Researcher: Which surface of the target, peptidyl-tRNA hydrolase, does this nanobody cover?
Target: MVLVARKDLKLSAGKLAVQCAHAATSCTLVATRNEKRLFERWKNNGARKICLQVDNLQSLQVIAGQAQSANLITHIVKDAGHTEIPPGTVTVLGIGPGPRRSIDAIVRELKPY
Starting nanobody: QVQLVESGGGLVQAGGSLRLSCAASGYTSSLYAEGWYRQAPGKERELVAGIITSSGTTYYADSVKGRFTISRDNAKNTVYLQMNSLKPEDTAVYYCAASSSKRYRLDYWGQGTQVTVSS

Here is the predicted structure of the unmutated complex.
């Protein structure tokens, strides 16, 4: 599972952690319903997650579009507006769990957060 | 260097159609991704449609799926956006953008073309 966060929002560590948790929770729920074998394999290997960065909304949307076109599990987190950014702001994209080669083909060149 | 020039914007009635064109010039062989973005007043510039240069894979914002079609003419280095069934909420400045970065940074932008949809 890969979590792609916007660097331009300069989220606090606590806010980023919660936004990533929302993405991971939603992607996992989709996997339990639609990709049970893939979910069990990922879970049994420690439910591994990596947080990567992109510069802005537009770059995040390109990554999301590619993941969706590859039929990968995706979820876009929008902030509810309880804290430091406007309501409805896109913060984190979750991708997976999914085939490692398919995910790597999209995100391999992204920097860790 | 890559230069992008949009054309085809204008005023159209709701339910109408427009076709936008984005001509690319310069070192266009370096491009990995191309697309259309729009910005309404007071909003962030958002994706409308994109195309991956190597695979030809297309993707769309949910708000335009089934109404808009992105395509590329490789011989002309031109990307098109066919916009059908236009709605007043499609009113925005439309920008062509491209990335030569494998991280999909959109380093190249056109000047924008206004699309206005009247009710």
């Amino acid at each position: 599972m890969v979590l792609v966060a916007r660097k331009d929002l300069k989220l606090s560590a606590g806010k980023l952690a919660v936004q990533c948790a929302h993405a991971a929770t939603s992607c996992t729920l989709v996997a339990t319903r639609n990709e049970k074998r893939l979910f069990e394999r990922w879970k049994n290997n420690g439910a591994r997650k990596i947080c990567l960065q992109v510069d802005n909304l537009q770059s995040l949307q390109v990554i999301a579009g590619q993941a969706q076109s590859a039929n990968l599990i995706t979820h876009i987190v929008k902030d509810a507006g309880h804290t430091e950014i406007p309501p409805g702001t896109v913060t984190v994209l979750g991708i997976g769990p999914g085939p490692r080669r398919s995910i790597d083909a999209i995100v391999r060149e992204l920097k860790p957060y | 260097q890559v230069q992008l020039v949009e054309s085809g914007g204008g005023l159209v009635q709701a339910g109408g159609s427009l076709r936008l064109s984005c001509a690319a010039s310069g070192y266009t062989s370096s491009l990995y991704a191309e697309g259309w973005y729009r910005q309404a007043p007071g909003k962030e510039r958002e994706l409308v449609a994109g195309i991956i240069t190597s695979s030809g894979t297309t993707y769309y914002a949910d708000s335009v799926k089934g109404r808009f079609t992105i395509s590329r003419d490789n011989a002309k280095n031109t990307v098109y956006l066919q916009m059908n069934s236009l709605k007043p909420e499609d009113t925005a400045v439309y920008y062509c953008a491209a990335s030569s970065s494998k991280r999909y940074r959109l380093d190249y932008w056109g000047q924008g073309t206004q699309v206005t949809v009247s009710s």

Modeller: Mainly a helix running from Leu57 to Ser69, flanked by Asp55, Arg6 and a loop carrying Glu109. The binder meets it with CDR2, CDR3 and framework residues. Numbering is sequential along each chain rather than by an antibody scheme. All structures and binding effects here are computed, not measured in a laboratory.

Researcher: What happens with binder Ile52 to Leu in CDR2 and Arg105 to Glu in CDR3?

Modeller: Ile52 rests against target Gln66, and Arg105 forms a salt bridge with target Asp55. The mutant is predicted to bind far worse, with no reliable placement. Glutamate would plausibly repel Asp55, though the swaps cannot be separated.

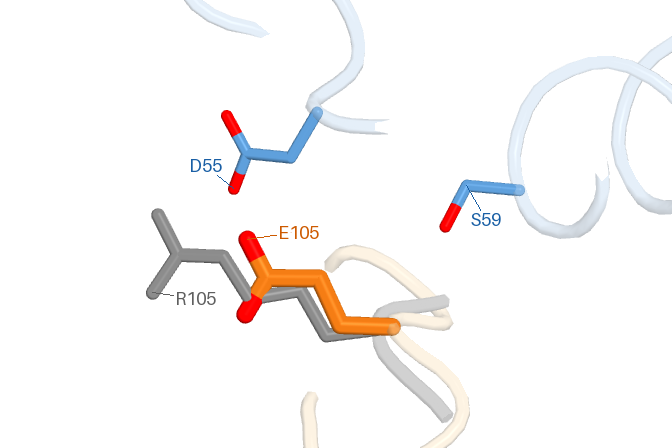
Arg105 to Glu near target Asp55 and Ser59, with the old side chain gray, the new orange and target residues blue. Dashes in these pictures mark polar contacts in a single prediction; a bond that most other predictions lack is treated as absent in the text.

Researcher: And Arg105 to Thr with its neighbour Leu106 to Ala?

Modeller: Beside the salt bridge, Leu106 leans on target Gln58. This pair underperforms badly in silico, leaving the docking uncertain. Shorter, uncharged side chains probably give up both contacts.

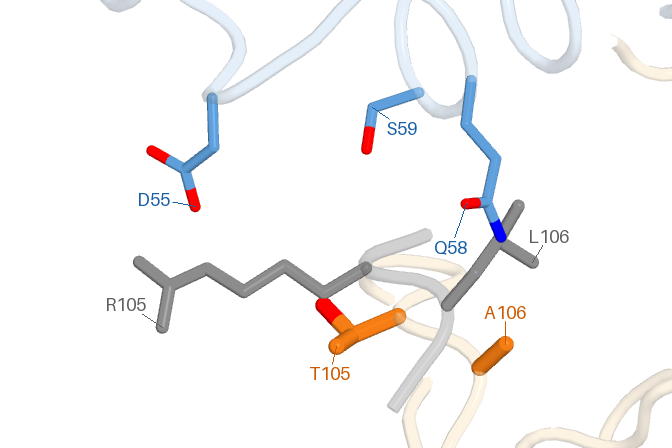
Arg105 to Thr and Leu106 to Ala, with target Asp55, Gln58 and Ser59.

Researcher: What about Ile52 to Val with Tyr104 to Asp?

Modeller: Ile52 touches Gln66. Tyr104, in CDR3, covers target Val62, Ile63 and Gln66, hydrogen-bonding to Gln66 and, through its backbone, to Ser59. The swaps are predicted to destabilize the complex greatly, and no dependable arrangement emerges. Burying a charge against valine and isoleucine is a likely cost.

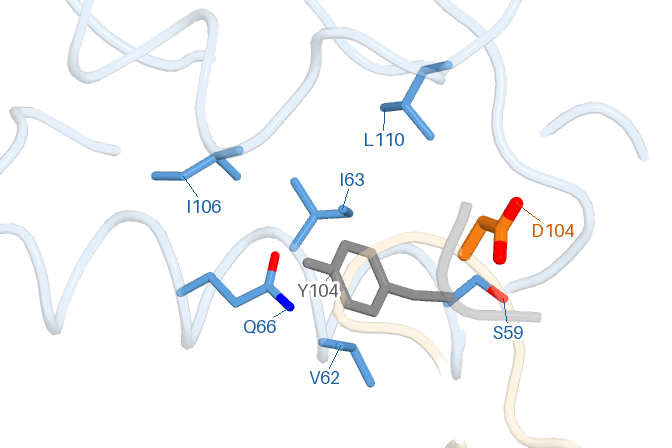
Tyr104 to Asp beside target Val62, Ile63 and Gln66.

Researcher: Arg105 to Tyr with Leu106 to Met?

Modeller: These again replace the partners of Asp55 and Gln58. The mutant is predicted to bind worse, and its position is unresolved. Tyrosine keeps bulk but lacks the charge for a salt bridge, which may matter.

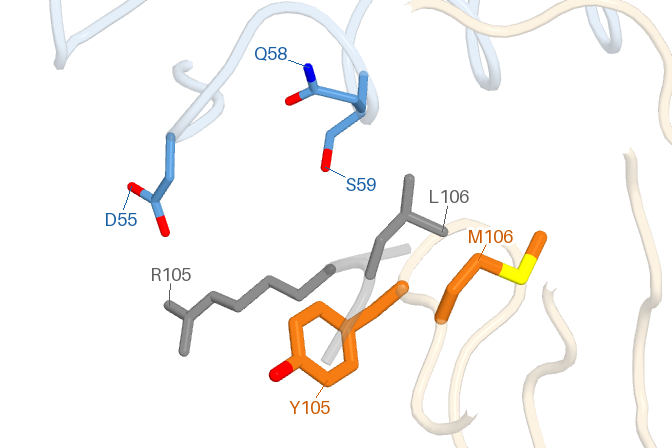
Arg105 to Tyr and Leu106 to Met, with target Asp55, Gln58 and Ser59.

Researcher: How about Tyr59 to Lys with Tyr104 to Phe?

Modeller: Binder Tyr59, in CDR2, lies over target Val62 and Gly65, while Tyr104 covers Val62, Ile63 and Gln66. In silico, the mutant underperforms by a wide margin and has no trustworthy placement. Lysine's charge may suit that nonpolar spot poorly, but either swap could be responsible.

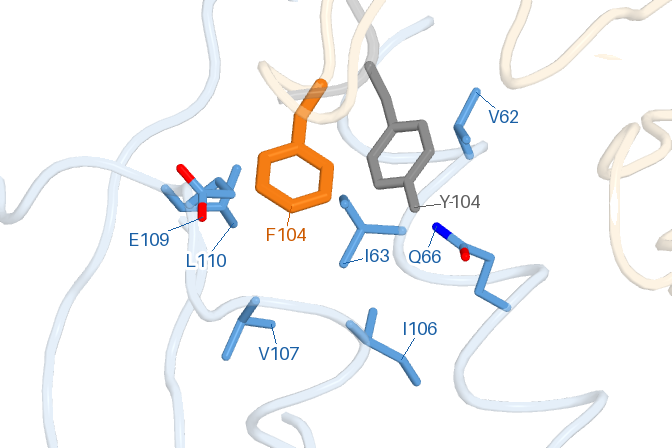
Tyr104 to Phe, laid onto the parent's pose, near target Val62, Ile63 and Gln66.

Researcher: Thr58 to Lys with Leu106 to Phe?

Modeller: The backbone of Thr58, in CDR2, hydrogen-bonds to target Ser69, and Leu106 meets Gln58. This mutant is predicted to bind much worse, without a clear docking. The larger side chains might crowd the fit.

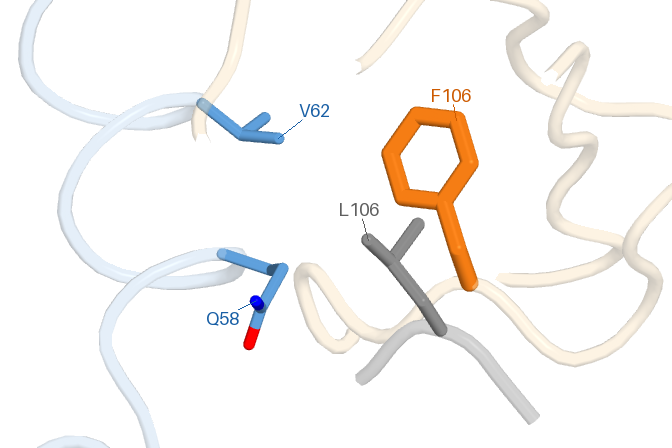
Leu106 to Phe beside target Gln58 and Val62.

Researcher: Tyr59 to Gln with Arg105 to Lys?

Modeller: The old residues provide the packing over Val62 and Gly65 and the bridge to Asp55. The mutant outperforms the starting design in silico and becomes the parent. Gln59 hydrogen-bonds to the backbone of target Gln61 and still covers Gly65, while Lys105 only grazes Asp55 and Ser59. Leu106 gains Val62, but Thr58 loses its bond, and binder Lys102 and Arg103 loosen from Glu109. The new hydrogen bond and retained positive charge may help, though neither swap is isolated.

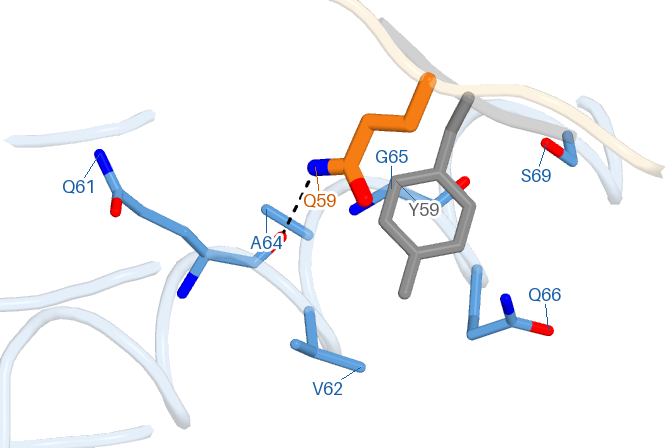
Tyr59 to Gln among target Gln61, Val62 and Gly65.

Researcher: From that parent, Tyr32 to Asn with Tyr104 to Phe?

Modeller: Tyr32, in CDR1, brushes Gln66. Tyr104 now contacts Ile63 and keeps its backbone bond to Ser59. Together the swaps are predicted to destabilize the complex severely, and the placement is uncertain. Phenylalanine should retain nonpolar packing, so the contacts offer no clear explanation.

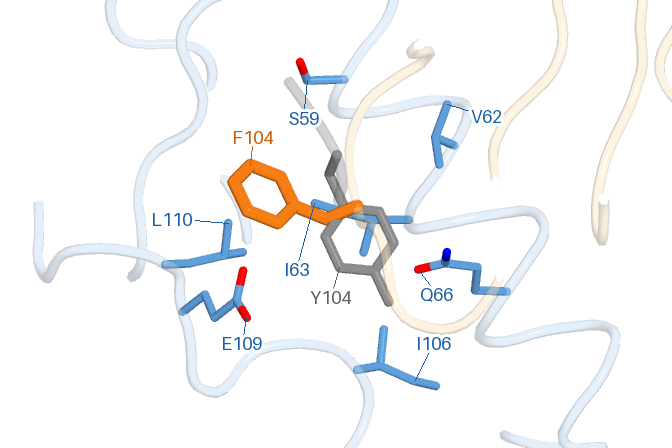
Tyr104 to Phe near target Ser59, Val62 and Ile63.

Researcher: Lys102 to Asn alone?

Modeller: This CDR3 lysine has only a glancing contact with Glu109. The mutant is predicted to bind far worse and cannot be placed reliably. Perhaps the charge attracts Glu109 even without close packing.

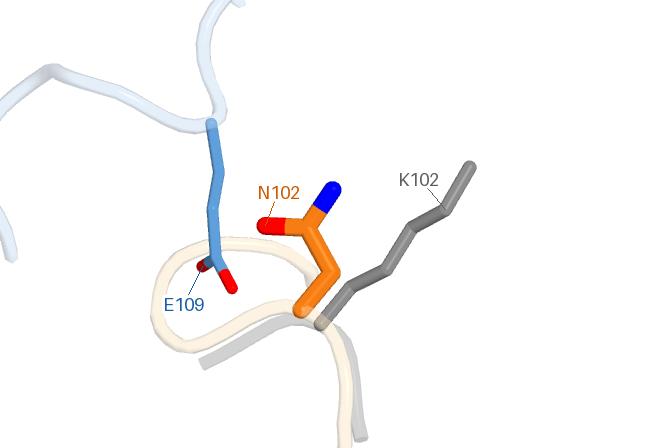
Lys102 to Asn near target Glu109.

Researcher: Tyr104 to His?

Modeller: That replaces the ring lying against Ile63. It underperforms sharply in silico, with the docking unresolved. A smaller, more polar ring probably matches this nonpolar patch poorly.

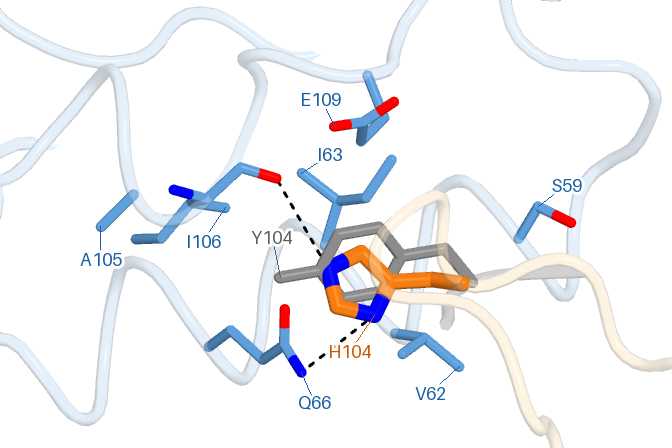
Tyr104 to His beside target Val62, Ile63 and Gln66.

Researcher: Arg103 to Met?

Modeller: Arg103, also in CDR3, just reaches Glu109. The swap is predicted to destabilize the complex greatly, leaving no dependable arrangement. As at position 102, losing positive charge near that glutamate is a plausible cause.

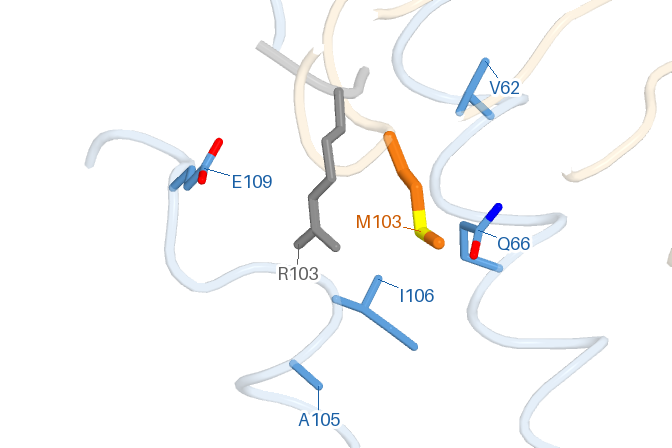
Arg103 to Met near target Ile106 and Glu109.

Researcher: Ile52 to Leu with Gln59 to Tyr?

Modeller: In this parent Ile52 has no lasting target contact, while Gln59 bonds to Gln61 and covers Gly65. The mutant is predicted to bind worse. Yet Leu52 reaches Gln66, Tyr59 spans Val62, Gly65 and Gln66, and Thr58 regains Ser69. Arg103 returns to Glu109 but nears the like-charged target Lys111, and Leu106 loses Val62. These mixed changes do not settle the cause.

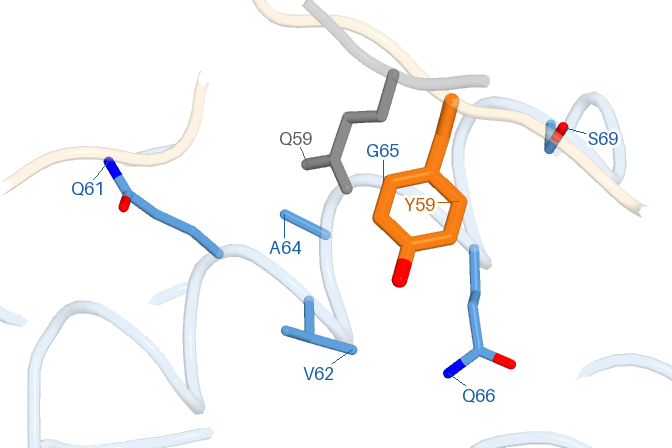
Gln59 to Tyr over target Val62, Gly65 and Gln66.

Researcher: Ala33 to Ser with Leu106 to Gln?

Modeller: Ala33, in CDR1, skims Val62, and Leu106 sits against Gln58 and Val62. The pair underperforms heavily in silico. Neither new residue holds a target contact, and framework Trp109 loses Gln58, although Tyr104 gains packing on Ser59. Polar replacements probably weaken the nonpolar fit around Val62.

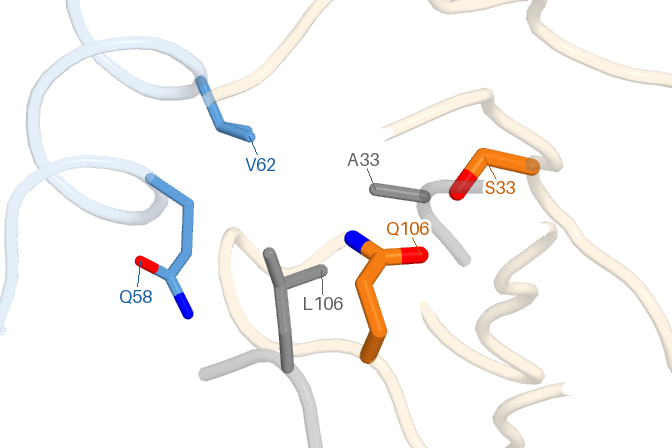
Leu106 to Gln and Ala33 to Ser, with target Gln58 and Val62.

Researcher: Thr58 to Ser?

Modeller: Thr58 has no persistent target contact in this parent. The mutant is predicted to bind much worse, with no reliable placement. Contacts do not explain this; threonine's methyl group might support the shape of CDR2.

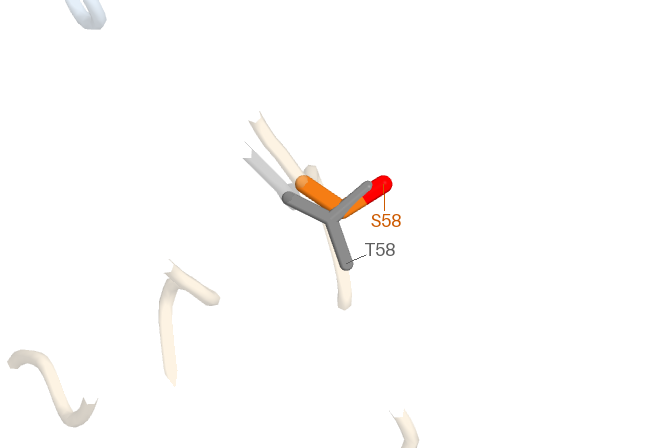
Thr58 to Ser, with no target residue close enough to draw.

Researcher: Gln59 to Tyr with Tyr104 to Ile?

Modeller: Gln59 meets Gln61 and Gly65, and Tyr104 meets Ser59 and Ile63. These swaps are predicted to stabilize the complex, so both carry into a new parent. Ile104 keeps the backbone bond and nestles against Ser59, Val62 and Ile63, while Tyr59 covers Val62, Gly65 and Gln66. Tyr32 bonds to Gln66, Thr58 regains Ser69 and Lys102 regains Glu109. Leu106 loses Val62, and framework Glu44 is no longer near the like-charged target Asp8. Branched, nonpolar isoleucine probably suits its patch, though the gain belongs to the pair.

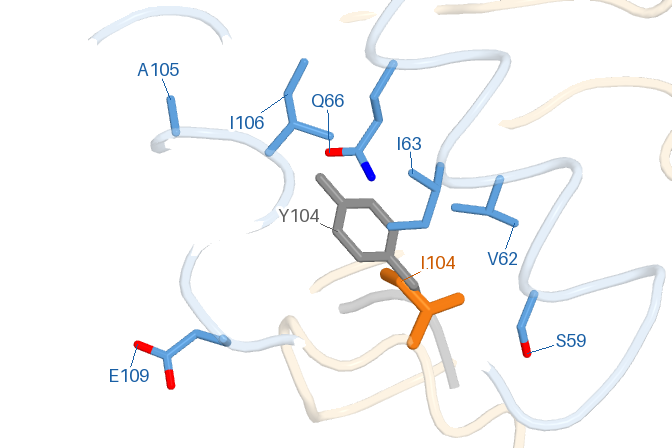
Tyr104 to Ile against target Ser59, Val62 and Ile63.

Researcher: Tyr59 to Phe?

Modeller: Tyr59 lies across Val62, Gly65 and Gln66. The mutant outperforms its parent in silico and is kept. Phe59 touches the same residues, suggesting that the ring supplies the packing and the hydroxyl is dispensable.

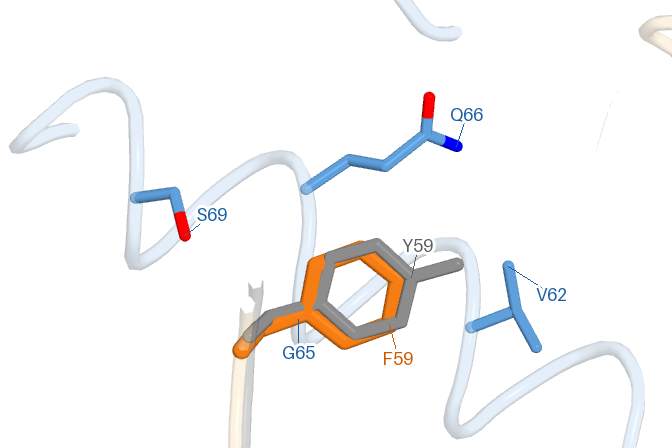
Tyr59 to Phe over target Val62, Gly65 and Gln66.

Researcher: Which design is best overall?

Modeller: That last mutant, carrying Tyr59 to Phe, Tyr104 to Ile and Arg105 to Lys. It is predicted to bind far better than the start, with a confidently modelled interface in which Lys105 forms a salt bridge with Asp55.
Final nanobody: QVQLVESGGGLVQAGGSLRLSCAASGYTSSLYAEGWYRQAPGKERELVAGIITSSGTTFYADSVKGRFTISRDNAKNTVYLQMNSLKPEDTAVYYCAASSSKRIKLDYWGQGTQVTVSS

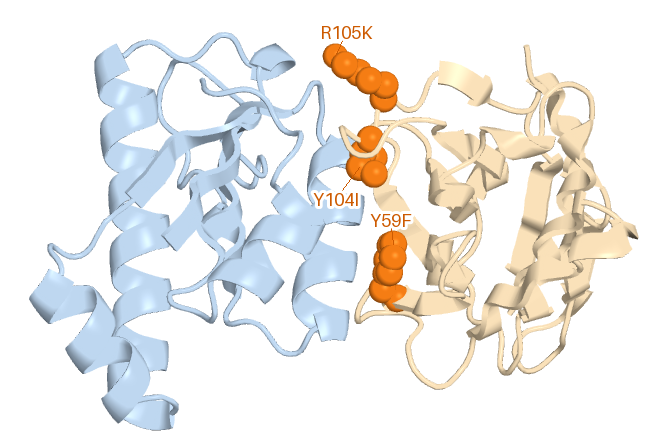
The final complex, with the target pale blue, the binder pale orange and side chains that differ from the start as orange spheres.

Researcher: So what does this target want from a binder?

Modeller: The predictions favor nonpolar cover for its helix: phenylalanine at binder position 59 over Val62 and Gly65, isoleucine at 104 against Val62 and Ile63, and leucine at 106 on Gln58. They favor positive side chains at 102 and 103 near Glu109, and at 105 near Asp55.

The best design also retains Tyr32 and Ile52 against Gln66, and Thr58 beside Ser69. In its framework, Glu44 pairs with Arg6, Leu47 meets Gln61, and Tyr37, Arg45 and Trp109 surround Gln58, though none of those framework residues was varied.

The predictions argue against removing the positive CDR3 charges, putting histidine at 104 or trimming Thr58 to serine. Aspartate or phenylalanine at 104 and replacements for Ile52 or Leu106 also look unfavorable, but that evidence comes only from paired swaps.